# Side-chain edits in a nanobody designed against superoxide dismutase

The starting design is a 117-residue nanobody (VHH) modelled against superoxide dismutase from a Roseiflexaceae bacterium. Residues are numbered sequentially along each chain, not by an antibody scheme.

Target sequence: MKVLIIARLRAEATAERIAPHIRAQAAAVWHTYKSNQLREMYYWANENKPGGAVLVYETGTVEAARDLAQSLPIAQAELVDVEVYVLEPYLNVEALFAASGEPINA

Starting nanobody: QVQLQESGGGLVQAGGSLRLSCKASGISLKEAIVTWYRQAPGKERELVALIIAAILPMTVDSVKGRFTISRDNVQNTVYLEMNNLKPEDTAVYYCNADDFPEDAEYWGQGTQVTVSS

A model of the two together, with the target as the first chain:
Amino acid sequence: MKVLIIARLRAEATAERIAPHIRAQAAAVWHTYKSNQLREMYYWANENKPGGAVLVYETGTVEAARDLAQSLPIAQAELVDVEVYVLEPYLNVEALFAASGEPINA
Amino acid sequence: QVQLQESGGGLVQAGGSLRLSCKASGISLKEAIVTWYRQAPGKERELVALIIAAILPMTVDSVKGRFTISRDNVQNTVYLEMNNLKPEDTAVYYCNADDFPEDAEYWGQGTQVTVSS
């Protein structure tokens, strides 16, 4: 299943607090990417405010994805708040190809 | 052949401003974590600011509101804008680029900032 994680930087996430975790964070993220658990990751901001990161995991359960996100060094340091959402694909676009001569998957 | 070159240092009066530049060659800074450090005589090198991607700038508390870090990906350059400078900001300022995919860390040679009272 696909699981969306939104990590929001807390007010305590200063350069001093973030810096010690940067290499370990990158290594942990890379490990989950190599194991095909992490599928996508992006940074986000809102109206010139630093926001955090967005992660899309592919895992067997929601709890597995939550545990992966919470195990990251930045989350362990309590520098982000984590929100967890289950994703399902938007399949209504496939109906547009039925009349175009392309096969519709059953 | 990776090089980081700091520039923009100099002598300035207290309350003044400077803009430091860290220009890179041989590496793209857009994929790196770029950090400014400073070192005063007889002191350990200390973190000042870092930038993750173009949209996550961060500073240490002691320079919050006075210093701003930014990145220009077209010029492959990171800036440190320093306002309301104080004598305690006097130091050699170093640019660091951490290119984790290559497991490599690069340092510039430093630029001197001197703030007179």

The nanobody's CDR2 lies across a largely hydrophobic surface. Its Leu50 and Met58, with Ile33 of CDR1, cover a helical patch formed by target Ala15, Ile18, Ala19 and Ile22, and its Thr59 makes a backbone hydrogen bond with target Ala15. Nanobody Ile52, Ala53, Ile55 and Leu56 gather around Tyr43 on a target strand. In CDR3, Phe100 rests on target Ala26, while Asp98 and Asp103 form salt bridges with target Arg23.

All structures and effects on binding described here come from computation, and none has been measured. Each mutant is built on and compared with the running best, initially the starting design.

## 1. I52V and L56I

Computed binding goes down with I52V and L56I. Both new side chains keep their predecessors' partners, and Val52 adds target Ile22, but the Thr59 hydrogen bond and some neighbouring nanobody packing disappear. These β-branched replacements may shift how CDR2 sits.

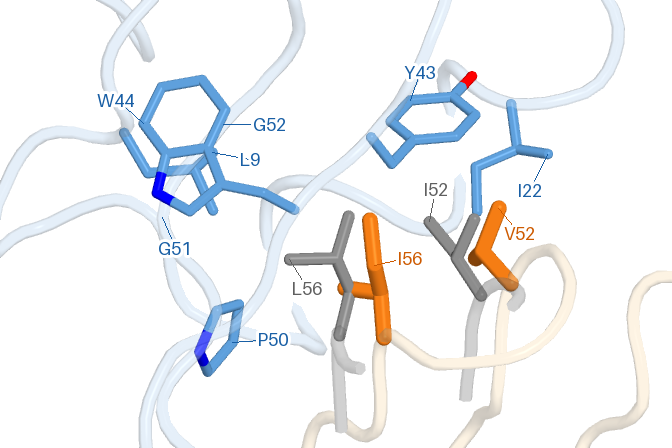
I52V and L56I near target Ile22, Tyr43 and Pro50, with old side chains gray, new ones orange and target residues blue. Here and below, any dashes link polar atoms that lie close in one sampled model; some don't hold up in repeat predictions, and the text doesn't count them.

## 2. A32V and E105Q

A32V with E105Q is predicted to improve binding. Nanobody position 32 has no steady target contact before or after, while Gln105 only grazes target Arg23, and nanobody Leu47 gains packing against target Glu16. These small changes do not clearly explain the gain. Both edits enter the running best.

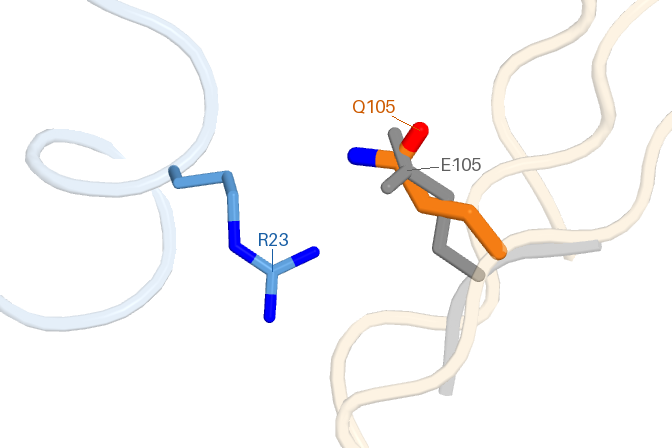
E105Q beside target Arg23.

## 3. L56F and A104T

Predicted affinity is about unchanged by L56F and A104T. Nanobody Leu56 lay against target Tyr43 and Gly51, whereas the larger phenylalanine spans Leu9, Tyr43, Pro50 and Gly52. Position 104 remains off the interface. The broader packing brings no net benefit here, and neither edit is kept.

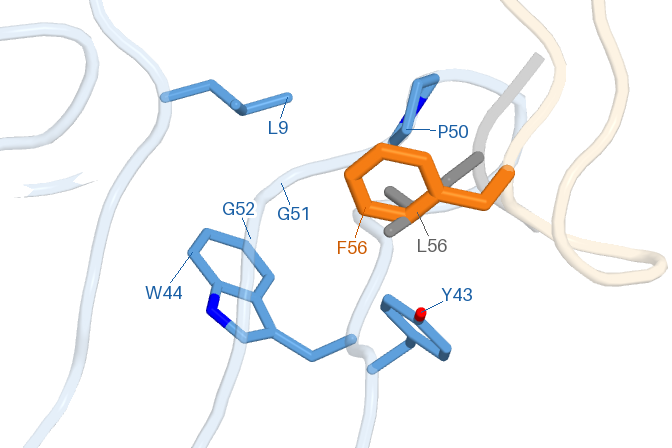
L56F among target Leu9, Tyr43, Pro50 and Gly52.

## 4. I33L and P57I

I33L and P57I are expected to reduce affinity sharply. Nanobody Ile33 touched target Ile22 and Pro57 had no steady partner, but the mutant cannot be placed reliably. Proline restricts the backbone, so losing it could loosen CDR2, although this pair cannot separate the two edits.

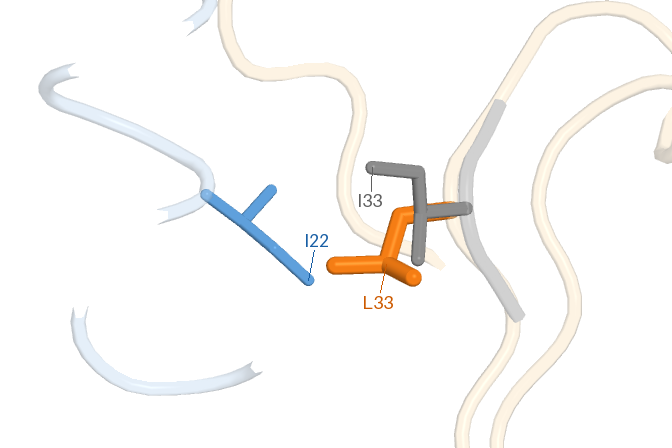
I33L near target Ile22, with the mutant laid onto the earlier design's pose.

## 5. I33R and I52R

With I33R and I52R, predicted affinity falls steeply. The original isoleucines met target Ile22 and Tyr43, respectively, and the mutant has no dependable binding mode. Burying long, charged side chains against this hydrophobic surface is probably costly.

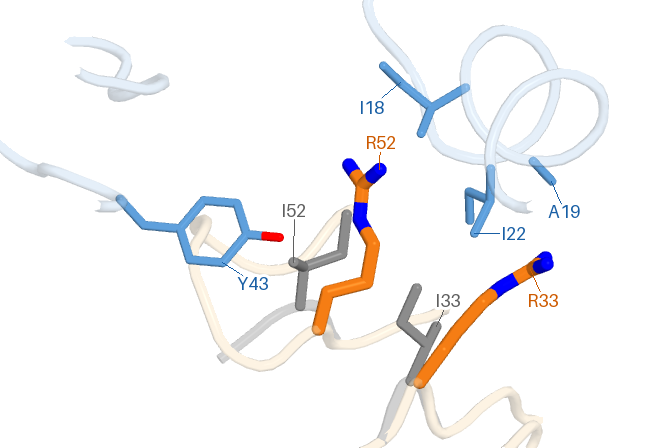
I33R and I52R near target Ile22 and Tyr43, with the mutant laid onto the earlier design's pose.

## 6. I55R and L56F

Combining I55R with L56F is predicted to impair binding. Nanobody Ile55 nestled against target Tyr43, Trp44 and Ala45, but arginine only brushes Ala45, Asn48 and Pro50. Phe56 packs as it did in the neutral mutant 3, making the arginine the likelier cause.

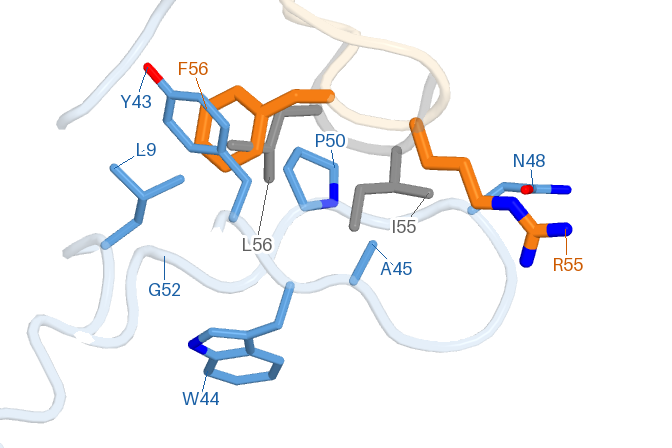
I55R and L56F near target Tyr43, Trp44, Ala45 and Pro50.

## 7. I52L and L56F

Predicted affinity rises with I52L and L56F. Nanobody Leu52 now bridges target Ile22 and Tyr43, linking helix and strand, while Phe56 again extends to target Leu9, Pro50 and Gly52. Comparison with mutant 3 suggests that Leu52 matters, alone or with Phe56. Its shape may be the reason, since valine and isoleucine also reached target Ile22 in mutants 1 and 3 without a gain. Both edits are carried forward.

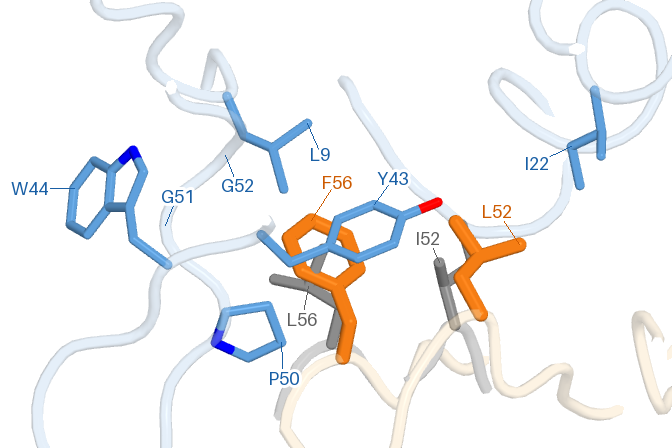
I52L and L56F around target Leu9, Ile22, Tyr43 and Pro50.

## 8. S28I and A104V

S28I and A104V leave computed binding about level. Neither nanobody position contacts the target steadily before or after, so the added hydrophobic surface has no evident partner. Nanobody Phe100 does reach target Ile22, but the running best stays the same.

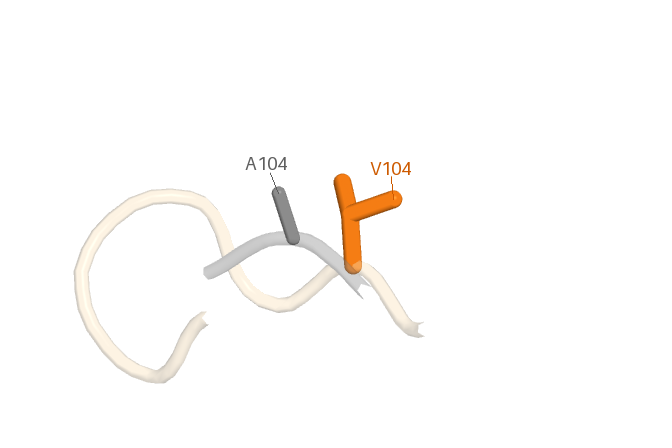
A104V, with no target residue close enough to be drawn.

## 9. L52F and I55F

Computed binding goes down markedly with L52F and I55F. Nanobody Phe52 keeps target Tyr43 but loses Ile22, and Phe55 keeps target Ala45 but loses Tyr43 and Trp44. Hydrophobicity alone seems insufficient: rigid rings apparently fit less well than the branched aliphatic chains.

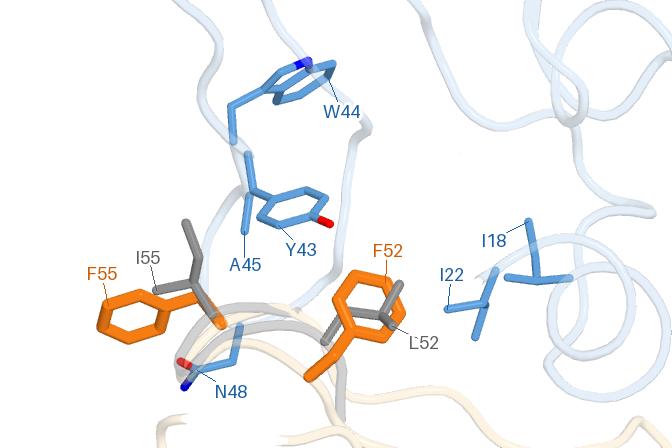
L52F and I55F near target Ile22, Tyr43, Trp44 and Ala45.

## 10. I55W and F56I

The pair I55W and F56I is expected to reduce affinity greatly. The original nanobody residues covered target Tyr43 and its surroundings, but the mutant's placement is uncertain. Tryptophan may be too bulky at 55, and isoleucine may cover too little at 56.

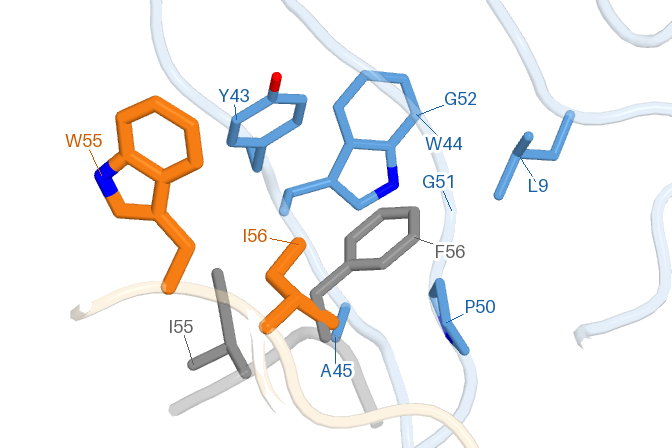
I55W and F56I near target Leu9, Tyr43, Trp44 and Pro50.

## 11. L52R and T59E

L52R and T59E bring a large fall in predicted affinity. With no reliable pose, neither Leu52's bridge between target Ile22 and Tyr43 nor Thr59's hydrogen bond to target Ala15 can be followed. As in mutant 5, charge at nanobody position 52 is a plausible cause, though Glu59 may contribute.

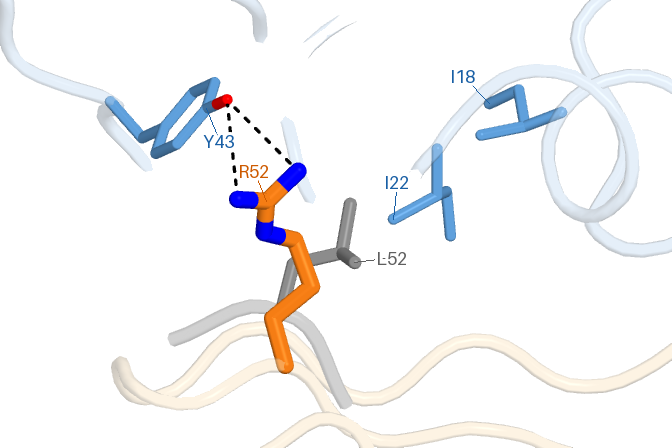
L52R near target Ile18, Ile22 and Tyr43.

## 12. K30E and I33L

K30E together with I33L is expected to enhance affinity. Nanobody Leu33 meets target Ile22 as isoleucine did, Phe100 joins it there, and position 30 stays clear of the target. A better fit around target Ile22 is possible, but the charge reversal could also matter. Both edits join the running best.

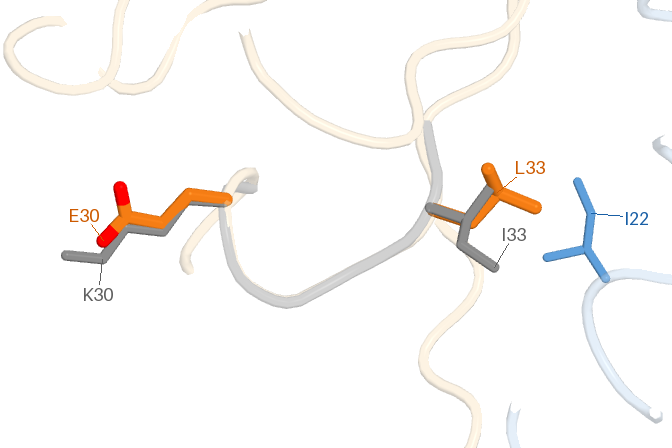
K30E and I33L, with target Ile22.

## 13. S28I and P57I

S28I and P57I are predicted to impair binding severely. Nanobody position 28 still has no steady contact. Pro57 packs against target Pro50 in the running best, but isoleucine hardly reaches it. Nanobody Leu47 and Leu50 also lose target Ala15, and Leu52 loses target Ile22. Since S28I was tolerated in mutant 8 and I33L in mutant 12, P57I is the likely culprit both here and in mutant 4, perhaps by reshaping CDR2.

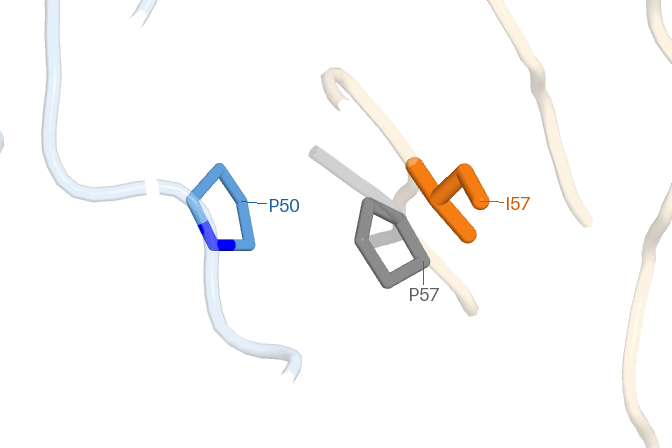
P57I beside target Pro50.

## 14. F100Y and D103I

Predicted affinity falls with F100Y and D103I. Nanobody Tyr100 keeps target Ala26 and gains a hydrogen bond from its backbone to target Arg23, but gives up phenylalanine's packing on Ile22 and Arg23. Uncharged Ile103 cannot replace the aspartate's salt bridge to that arginine. Either loss could account for the decline.

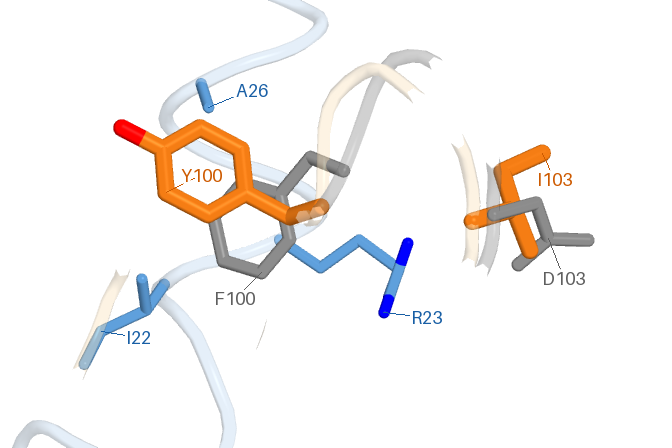
F100Y and D103I near target Ile22, Arg23 and Ala26.

## 15. E31I and I55R

With E31I and I55R, computed binding goes down steeply. Nanobody position 31 is off the interface in both forms. Arg55 retains none of isoleucine's packing on target Tyr43, Trp44 and Ala45, and nanobody Ala53 also loses Tyr43. Together with mutant 6, this suggests that arginine suits the site poorly.

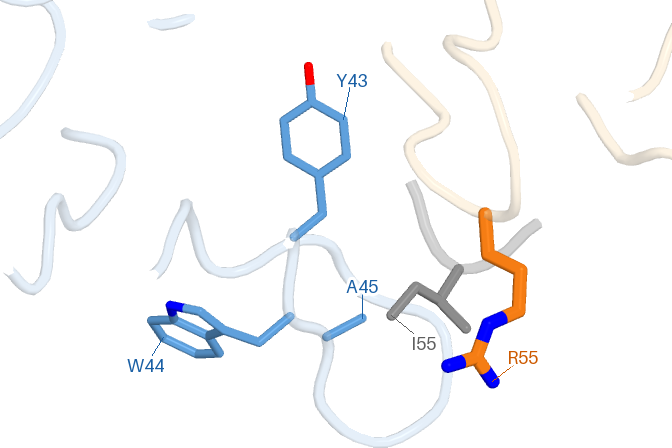
I55R near target Tyr43, Trp44 and Ala45.

## 16. L50Y and F56H

L50Y and F56H are expected to reduce affinity substantially, leaving no trustworthy pose. Nanobody Leu50 sat on target Ala15, Ala19 and Ile22, where tyrosine may be too large. Histidine is more polar than phenylalanine and may be a poor match for target Leu9, Tyr43 and Pro50.

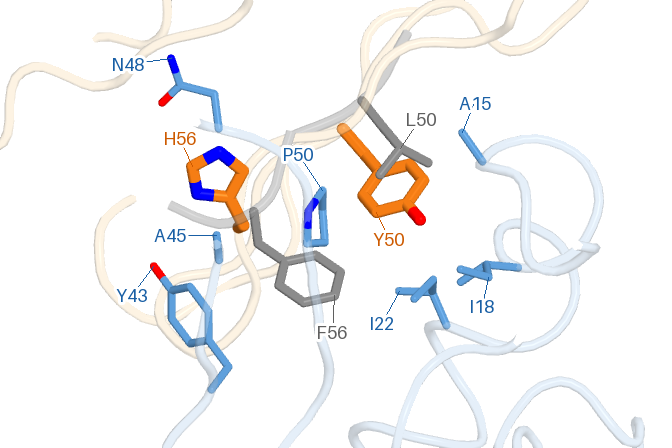
L50Y and F56H near target Ala15, Ile22, Tyr43 and Pro50.

## 17. L50W and I55R

Predicted affinity falls far with L50W and I55R. Nanobody Trp50 hydrogen-bonds to the backbone of target Ala15 and packs on Ile18 and Ile22, but gives up leucine's packing on Ala15 and Ala19. The Thr59 hydrogen bond is lost, suggesting that the indole crowds the helix. Arg55 merely skims target Ala45, so both edits may contribute.

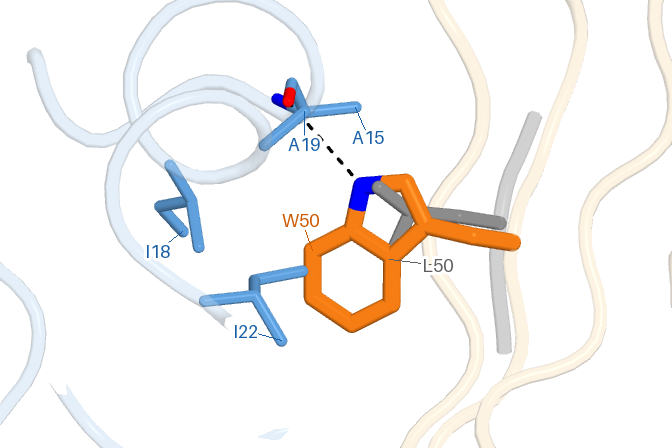
L50W against target Ala15, Ile18, Ala19 and Ile22.

## The final design

Mutant 12 is the best overall, carrying K30E, A32V, I33L, I52L, L56F and E105Q. Its interface is modelled with confidence, and its predicted binding is far better than that of the starting design.

Final nanobody: QVQLQESGGGLVQAGGSLRLSCKASGISLEEVLVTWYRQAPGKERELVALILAAIFPMTVDSVKGRFTISRDNVQNTVYLEMNNLKPEDTAVYYCNADDFPEDAQYWGQGTQVTVSS

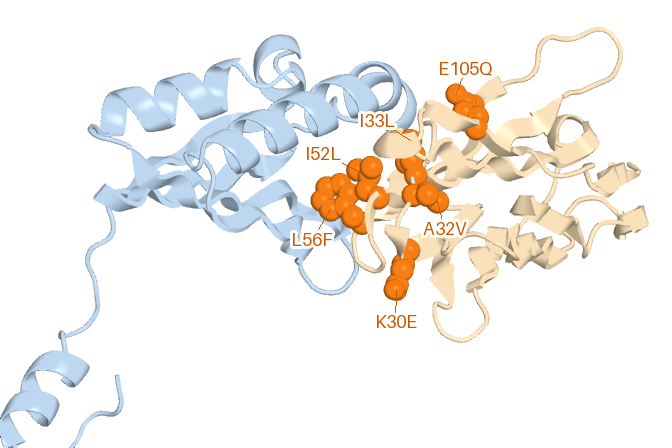
The whole final complex, with the target pale blue, the nanobody pale orange and side chains that differ from the start as orange spheres.

## What this target wants from a binder

The predictions favor a closely fitted hydrophobic surface, supplied mainly by CDR2. On the target helix around Ala15 and Ile22, that means leucines at nanobody positions 33 and 50, with Met58 and the Thr59 backbone hydrogen bond alongside. Around target Tyr43, they favor nanobody Leu52 reaching across to the helix, Ile55 against the strand, and Phe56 spreading toward target Leu9 and Pro50. Nanobody Pro57 appears to support this arrangement. In CDR3, they favor keeping Phe100 on the helix and the acidic Asp98 and Asp103 beside target Arg23.

They disfavor arginine at nanobody positions 33, 52 and 55, aromatic rings at 50, 52 and 55, and isoleucine at 57, while extra hydrophobicity at 28 and 104 shows no benefit. Because every mutant carries paired edits, these preferences are inferences, best supported where a pattern recurs, as at positions 52, 55 and 57.